A Minibinder for a Cyanobacterial Peptidase C-terminal Domain

A tyrosine on a surface loop is the landmark of this site, with acidic side chains nearby and a glutamine on a neighbouring strand. The target is the peptidase C-terminal archaeal/bacterial domain-containing protein of Coleofasciculus chthonoplastes, and the binder is a helical miniprotein of 86 residues.

Target sequence: MIVPTTLAMLLANAGLLHSQTVQRLAPGFNALELQGTSAQGNNCQVGNIQPQYTITLEQDFGSLNFSLQSAGQSALIIEPLNSTGEPVASGRQCVLATAPGQTVEAPGYWEEGTYKIYIVDSTGGQSYTLSISQ

Starting binder: NQQRRQQLLLLMDVIRRLLAENAPTNEELEEFIRALRQLAANASEDDRLEAERKIRMIRKVIARRRASGGGGGQHQQHQQQQQQQQ

A model of the two together, with the target as the first chain:
């Protein structure tokens, strides 16, 4: 029985992605691609869901785009933290895909600070790629 | 109250998106600042702090545009309106 090699590679990849859930975007960064699986949840609600990433922007970015491609019909949720590390719900942005596989984007001026990123759909466990670029 | 909060959140999202497109004039940005302050006046402390954060962001953009004025094709109110209408 030689099935464990494929499963081991999938588990190793998932483990690697979890170990890189904290990111810093320095002034010189150009692009970052992150892969993972979605959490199960309700549209734009974060509830007790763990964020997929905590990302710190080391400066204001005048034109930064968060672009999500997901196998599911996923929501991309971006929520700023205040200076004491607590979520600021009034700053939360949420972009919903209207169909599975639809790319959703959150382009804009993004201020220096720390953000929690959630990728959520009704099923959970859907593969995605999150791209962050200038 | 609920309607005012919804208007505040929408305005902040629209501002963030429009700033990435370099679309608003400095005069329009000053109007956004006034609108943010008006909508946030009786808001919760968290909403007021977030609105002030957006106001600081807008002021940074205005200052940067003034420092870089001149030959770069930067918006003067009349010229950018003409270009956008084409």
């Amino acid at each position: 029985m030689i099935v464990p090699t494929t499963l081991a590679m999938l588990l190793a990849n998932a483990g690697l992605l979890h170990s890189q859930t904290v990111q810093r975007l320095a002034p010189g960064f150009n692009a970052l691609e992150l892969q993972g699986t979605s959490a199960q949840g309700n549209n734009c609600q974060v509830g007790n869901i763990q964020p997929q990433y905590t990302i710190t922007l080391e400066q204001d970015f005048g034109s930064l785009n968060f672009s999500l491609q997901s196998a599911g019909q996923s929501a991309l949720i971006i929520e700023p933290l205040n200076s004491t590390g607590e979520p600021v719900a009034s700053g939360r942005q949420c972009v919903l895909a209207t169909a599975p596989g639809q790319t959703v984007e959150a382009p804009g001026y993004w201020e220096e600070g720390t953000y929690k990123i959630y990728i959520v759909d009704s099923t959970g466990g859907q593969s995605y790629t999150l791209s962050i670029s200038q | 109250n609920q309607q005012r909060r919804q208007q505040l959140l929408l305005l902040m999202d629209v501002i963030r998106r429009l700033l990435a497109e370099n679309a608003p004039t400095n005069e329009e940005l000053e109007e956004f600042i006034r609108a943010l302050r008006q909508l946030a006046a009786n808001a919760s402390e968290d909403d007021r702090l977030e609105a002030e954060r957006k106001i600081r962001m807008i002021r940074k953009v205005i200052a940067r545009r003034r420092a870089s004025g001149g030959g770069g094709g930067q918006h003067q109110q009349h010229q950018q309106q003409q270009q956008q209408q084409q």

All structures here are models, and every effect on binding comes from a calculation on the interface, not from an experiment.

The binder first meets the target's Tyr109 with Arg16 in helix 1, Leu19 in the following loop, and Met57, Val61 and Arg64 in helix 3. Helix 3 also forms salt bridges to the target's Asp60 and Glu111. Each variant is compared with the working design, the best one so far.

The first variant combines R17Q in helix 1 with K60E in helix 3, and computed binding goes down sharply. The binder's Arg17 only grazes the target's Pro107 and Gly108, while its Lys60 forms a salt bridge with the target's Asp60. The variant cannot be placed reliably, so its contacts are unknown. Charge repulsion is a reasonable suspect, but this pair cannot separate the two replacements.

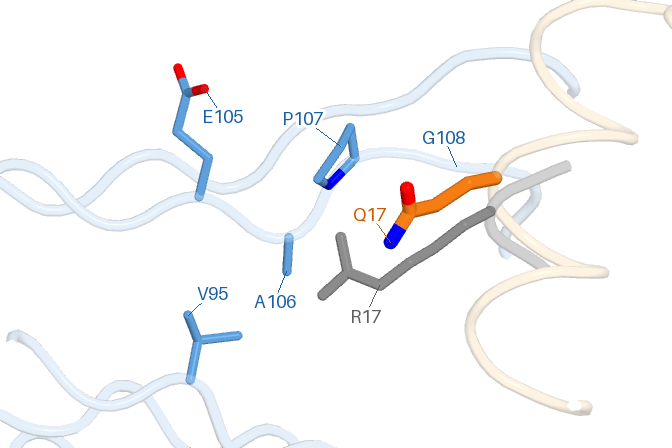
R17Q near the target's Pro107 and Gly108, with the old side chain in gray, the new one in orange and target residues in blue. Only one of the repeated predictions is pictured each time, with dashes for its possible hydrogen bonds; some don't hold up in repeat predictions, and the text doesn't count them.

R53A, in helix 3, is predicted to be deleterious. The binder's Arg53 lies against the target's Glu111, pairs with its charge and hydrogen-bonds to Tyr115. A methyl group offers neither the reach nor the charge, which probably explains the loss, although the variant's position on the target is uncertain.

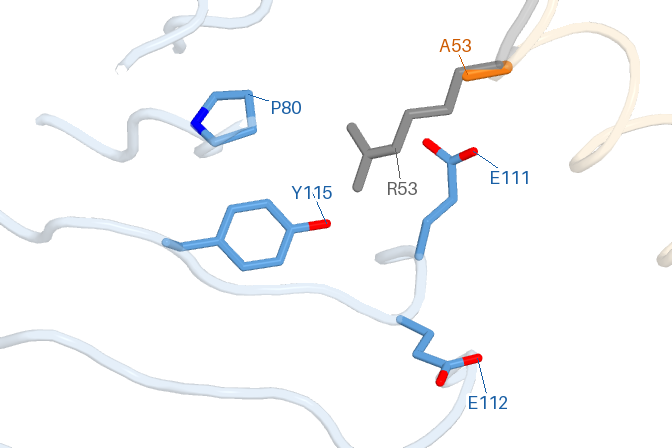
R53A, overlaid on the earlier design's pose, with the target's Pro80, Glu111 and Tyr115.

With R16E in helix 1, predicted affinity decreases greatly. The binder's Arg16 hydrogen-bonds to the target's Gln93, rests along Gly108, Tyr109 and Trp110, and makes a main-chain hydrogen bond with Tyr109. No dependable complex emerges for the variant. Glutamate is shorter, cannot donate side-chain hydrogen bonds and brings negative charge to an acidic site, any of which could matter.

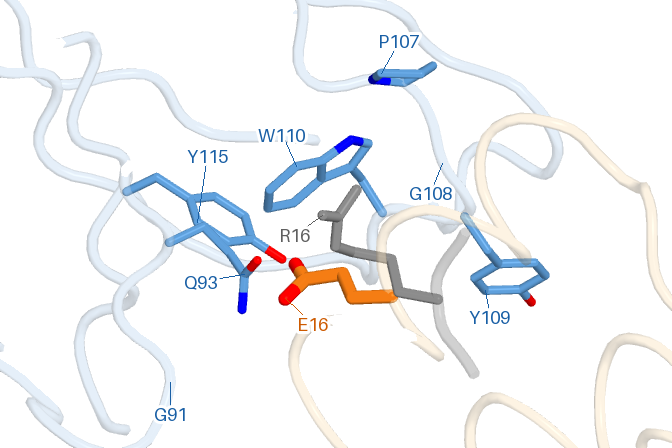
R16E, overlaid on the earlier design's pose, with the target's Gln93, Gly108, Tyr109 and Trp110.

The V61S variant is a much poorer predicted binder. Val61, in helix 3 of the binder, presses against the target's Tyr109. Serine is smaller and polar, so it would presumably cover the aromatic ring less well, but the model is too uncertain to show this.

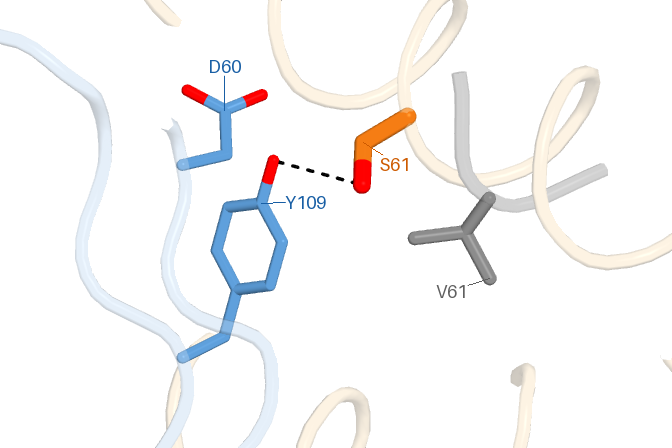
V61S beside the target's Tyr109 and Asp60.

Next comes K60E alone, and computed binding goes down steeply. The replacement puts a carboxylate where the binder's lysine pairs with the target's Asp60, likely turning attraction into repulsion, though the variant has no trustworthy placement. This replacement is enough to account for the first variant's result, so the effect of R17Q stays unknown.

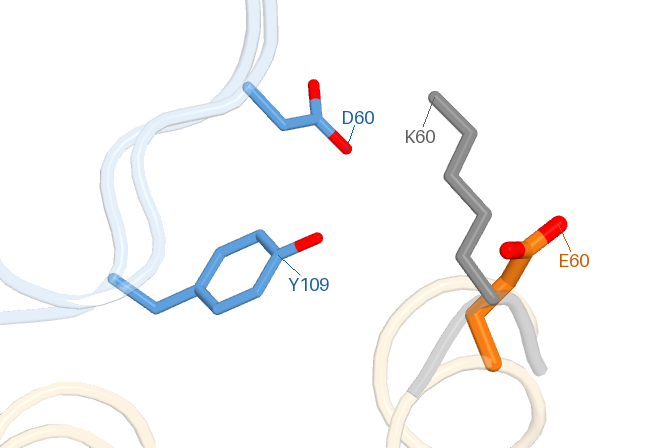
K60E beside the target's Asp60 and Tyr109.

L9Y, in helix 1, gives a poorer predicted binder. The binder's Leu9 sits against Ser90, in a short helix of the target. A bulkier, stiffer ring may fit badly there, but with the binding mode unresolved this remains a guess.

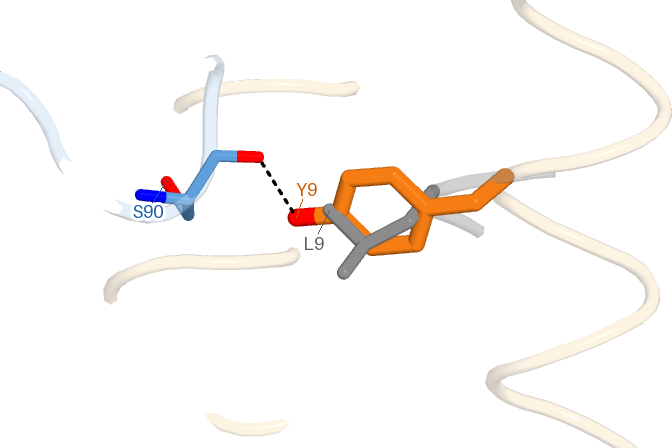
L9Y beside the target's Ser90.

M57N is predicted to be strongly deleterious. Met57, in helix 3 of the binder, contacts the target's Tyr109 and Glu111. The variant is not modelled convincingly on the target. One plausible reason is that a polar amide would lose its water in this spot without finding good hydrogen-bond partners.

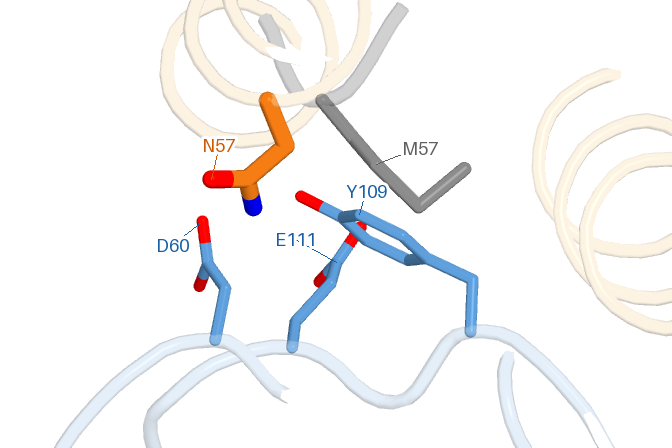
M57N with the target's Tyr109, Glu111 and Asp60.

With M57A at the same position, predicted affinity increases greatly. The binder's Ala57 still touches the target's Tyr109 and Glu111, and its Lys54 now lies against Glu111 as well as forming a salt bridge with it. The inference is that space is tight, and that a small nonpolar side chain lets helix 3 settle better than either methionine or asparagine does. This variant becomes the working design.

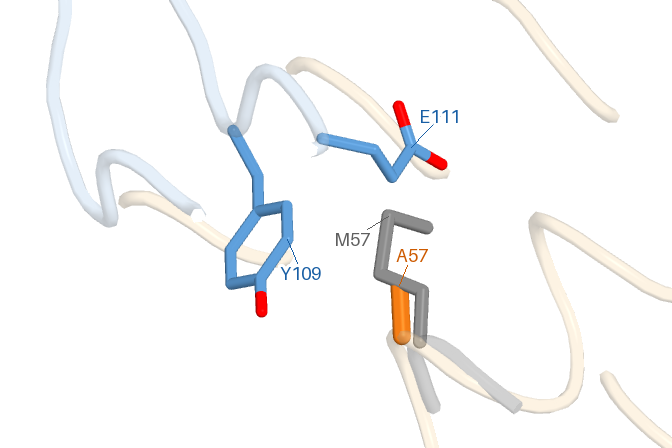
M57A beside the target's Tyr109 and Glu111.

R5P, R53K and K54S together make computed binding go down a long way. In helix 1 of the binder, Arg5 merely brushes the target's Ser90, but proline can disturb a helix. In helix 3, Arg53 and Lys54 both pair with the target's Glu111. Lysine at 53 keeps the charge but has less reach and fewer hydrogen-bond donors, and serine at 54 drops the charge altogether. The modelled arrangement is unreliable, and no single replacement can be blamed.

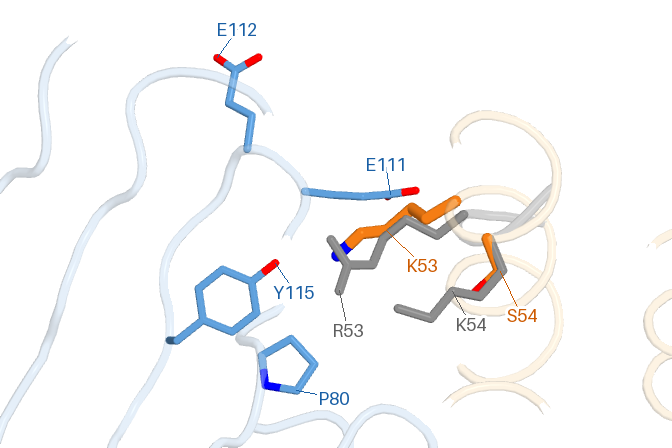
R53K and K54S with the target's Glu111, Glu112 and Tyr115.

For R16H, predicted affinity decreases. In the working design, the binder's Arg16 hydrogen-bonds to the backbone of the target's Pro107 and lies along Gly108, Tyr109 and Trp110. His16 keeps the contacts with Gly108 and Trp110 and the main-chain bond to Tyr109, and adds contact with Gln93 and a hydrogen bond to the Tyr109 backbone. However, it loses the bond to Pro107 and the packing against Tyr109. The shorter side chain seems to give up more than it gains in this setting.

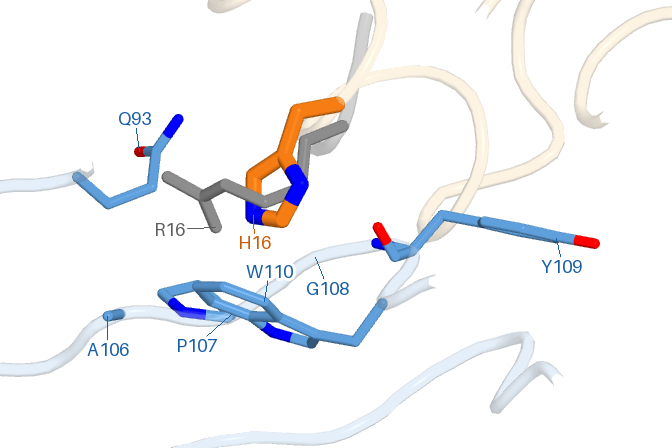
R16H with the target's Gln93, Pro107, Gly108, Tyr109 and Trp110.

L49Y, in helix 3, is predicted to be beneficial. The binder's Leu49 has no consistent contact with the target, whereas Tyr49 reaches the loop residues Asn82 and Val88. The binder's Asp46 also meets Val88, and its Arg16 regains the hydrogen bond to Gln93. Against this, the binder's Asp47 stops packing against Ser90 and its Glu50 comes near the like-charged Glu111. The large ring probably helps by extending the interface, and Tyr49 joins the working design.

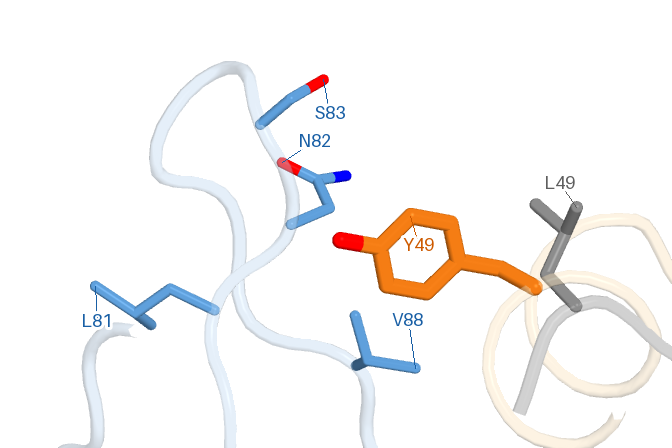
L49Y beside the target's Asn82 and Val88.

R16H returns together with A20G, and computed binding goes up. The binder's His16 gives up arginine's hydrogen bond to Gln93 and its packing against Tyr109, but bonds to the backbones of both Pro107 and Tyr109 on the target. In the binder's loop, Ala20 contacts the target's Ser63 and Gly108, while Gly20 only skims Gly62 and Tyr109. Elsewhere, the binder's Lys60 gains a salt bridge to Glu112, Arg53 trades a bond to the Glu112 backbone for contact with Pro80, Glu50 moves away from Glu111, and Asp46 leaves Val88.

Glycine may give the shorter histidine room to approach the target's backbone. Yet Tyr49 has also arrived since R16H was tried alone, so the credit cannot go to A20G by itself. Both replacements are carried forward.

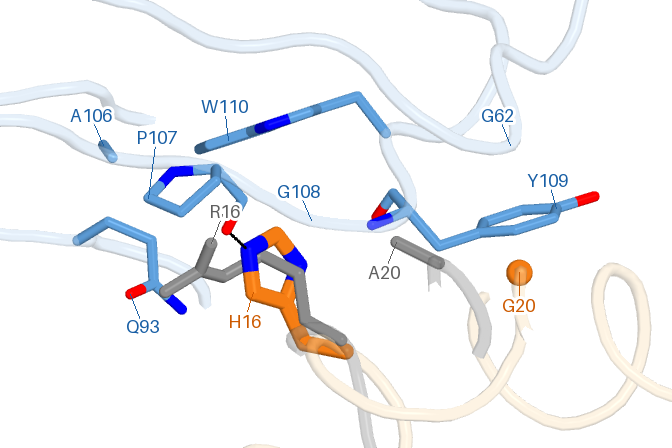
R16H and A20G with the target's Gly62, Pro107, Gly108, Tyr109 and Trp110.

The pair E27K and I62L is predicted to be neutral. These binder positions, in helices 2 and 3 respectively, have no lasting contact with the target before or after. The binder's Asp46 gains a backbone hydrogen bond to the target's Ser90, while Glu50 loses contact with Ser90 and Lys60 loses its bridge to Glu112. These shifts have little net effect, and the working design stays as it is.

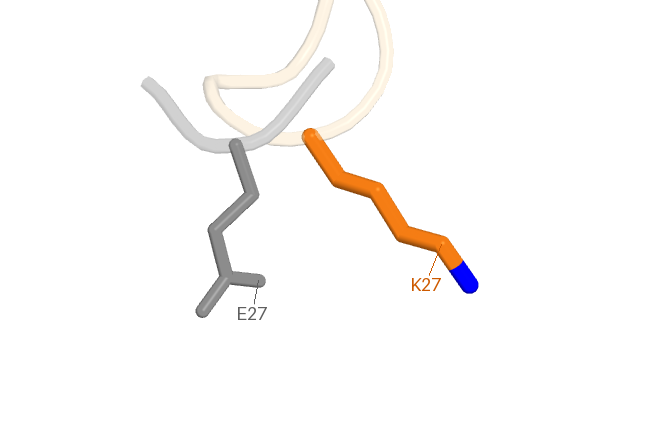
E27K, with no target residue near enough to be drawn.

Combining L19A with A57L yields a far poorer predicted binder. The binder's Leu19 and Ala57 both touch the target's Tyr109, and Ala57 also meets Glu111. Shrinking the first could uncover the ring, and enlarging the second could crowd it. With two replacements and no credible model of the complex, their shares cannot be told apart.

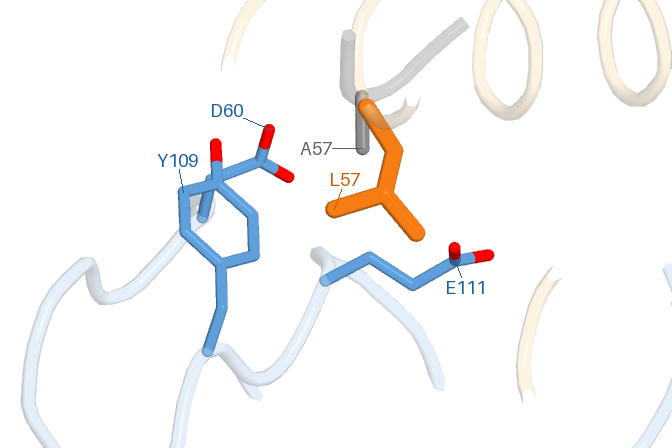
A57L with the target's Tyr109, Glu111 and Asp60.

V14I, in helix 1, leaves predicted affinity essentially unchanged. Neither valine nor isoleucine makes steady contact with the target, so the extra carbon has little to act on. The replacement is not kept.

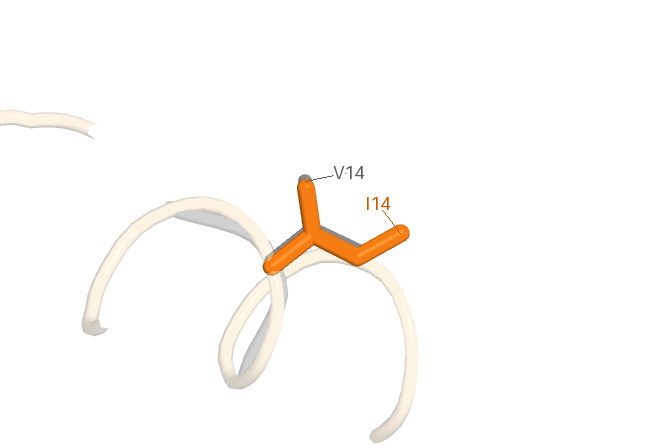
V14I, with no target residue within drawing range.

A57M restores the binder's original methionine, and predicted affinity decreases sharply. Alanine fits against the target's Tyr109 and Glu111, whereas the methionine variant has no well-defined placement. This single replacement supports the idea of limited space, since every side chain larger than alanine tried here fares poorly, although leucine was only tried in a pair.

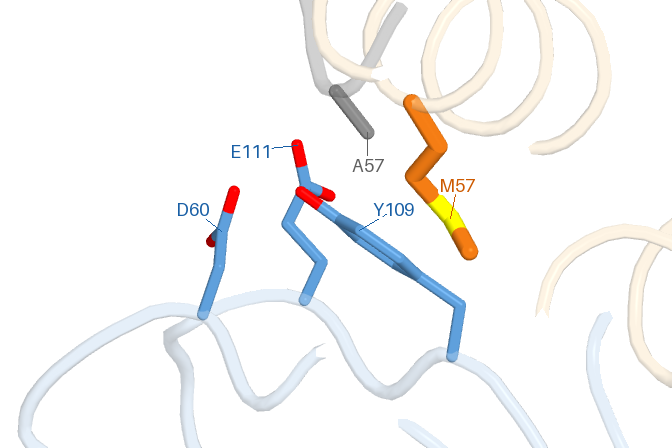
A57M with the target's Tyr109, Glu111 and Asp60.

The variant carrying D13Q, L18N and E21K is a better predicted binder. In helix 1 of the binder, Asp13 hardly reaches the target's Gln93, while the longer Gln13, whose amide can both donate and accept, hydrogen-bonds to it. His16 now rests against Gln93 too. Binder positions 18, in helix 1, and 21, in the loop, make no regular target contact with either residue. The new bond is an attractive explanation, but removing negative charge near an acidic site could also help, and none of the three is tested alone. All enter the working design.

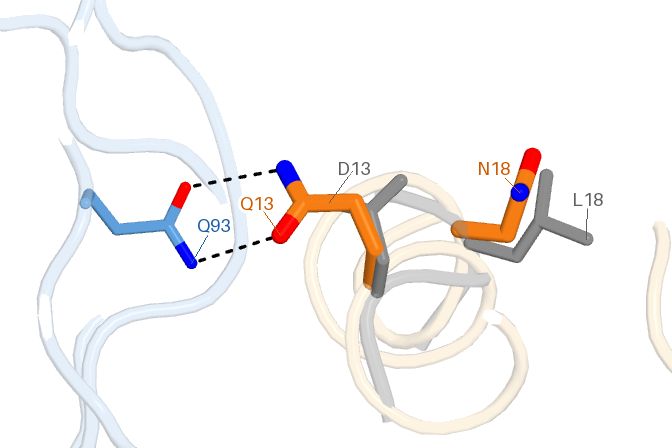
D13Q and L18N, shown with the target's Gln93.

K54V with K60L, both in helix 3, is predicted to be highly deleterious. The binder's Lys54 forms a salt bridge with the target's Glu111, and its Lys60 with Asp60 and Glu112. Valine and leucine would leave these carboxylates facing nonpolar groups. That is a likely cause, though the variant's placement is doubtful and the two effects are not separated.

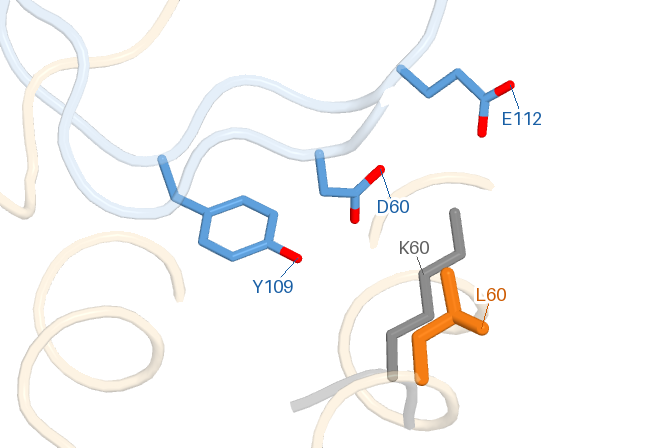
K60L, overlaid on the earlier design's pose, with the target's Asp60, Tyr109 and Glu112.

The best design overall is therefore the one completed by D13Q, L18N and E21K, which also carries M57A, L49Y, R16H and A20G. It is a far better predicted binder than the starting design, and its interface is modelled with confidence.

Final binder: NQQRRQQLLLLMQVIHRNLGKNAPTNEELEEFIRALRQLAANASEDDRYEAERKIRAIRKVIARRRASGGGGGQHQQHQQQQQQQQ

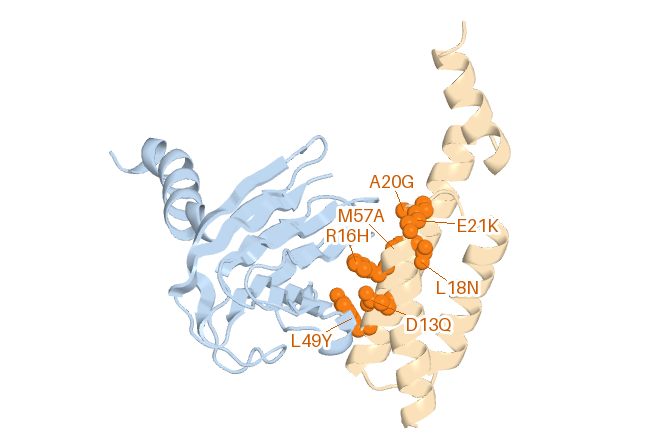
The whole final complex, with the target in pale blue, the binder in pale orange and the side chains that differ from the start as orange spheres.

Against this target, the predictions favor a close nonpolar fit around Tyr109, supplied by the binder's Leu19, Ala57 and Val61. Position 57 does best with alanine, and position 61 prefers valine to serine. Beside this patch they favor positive charge, with the binder's Arg53 and Lys54 facing the target's Glu111, and its Lys60 facing Asp60 and Glu112. The evidence is most direct for Arg53 and Lys60, since Lys54 changes only in combinations.

Binder position 16 favors a hydrogen-bond donor that can lie along the target's backbone from Pro107 to Trp110. Arginine serves, and histidine is favored in the setting that includes Gly20 and Tyr49. At the edges, the predictions favor tyrosine at binder position 49 against the target's Asn82 and Val88 and, more tentatively, glutamine at 13 facing Gln93. They argue against glutamate at binder positions 16 and 60, bulk or polarity at 57, serine at 61, tyrosine at 9, and stripping helix 3 of its basic side chains.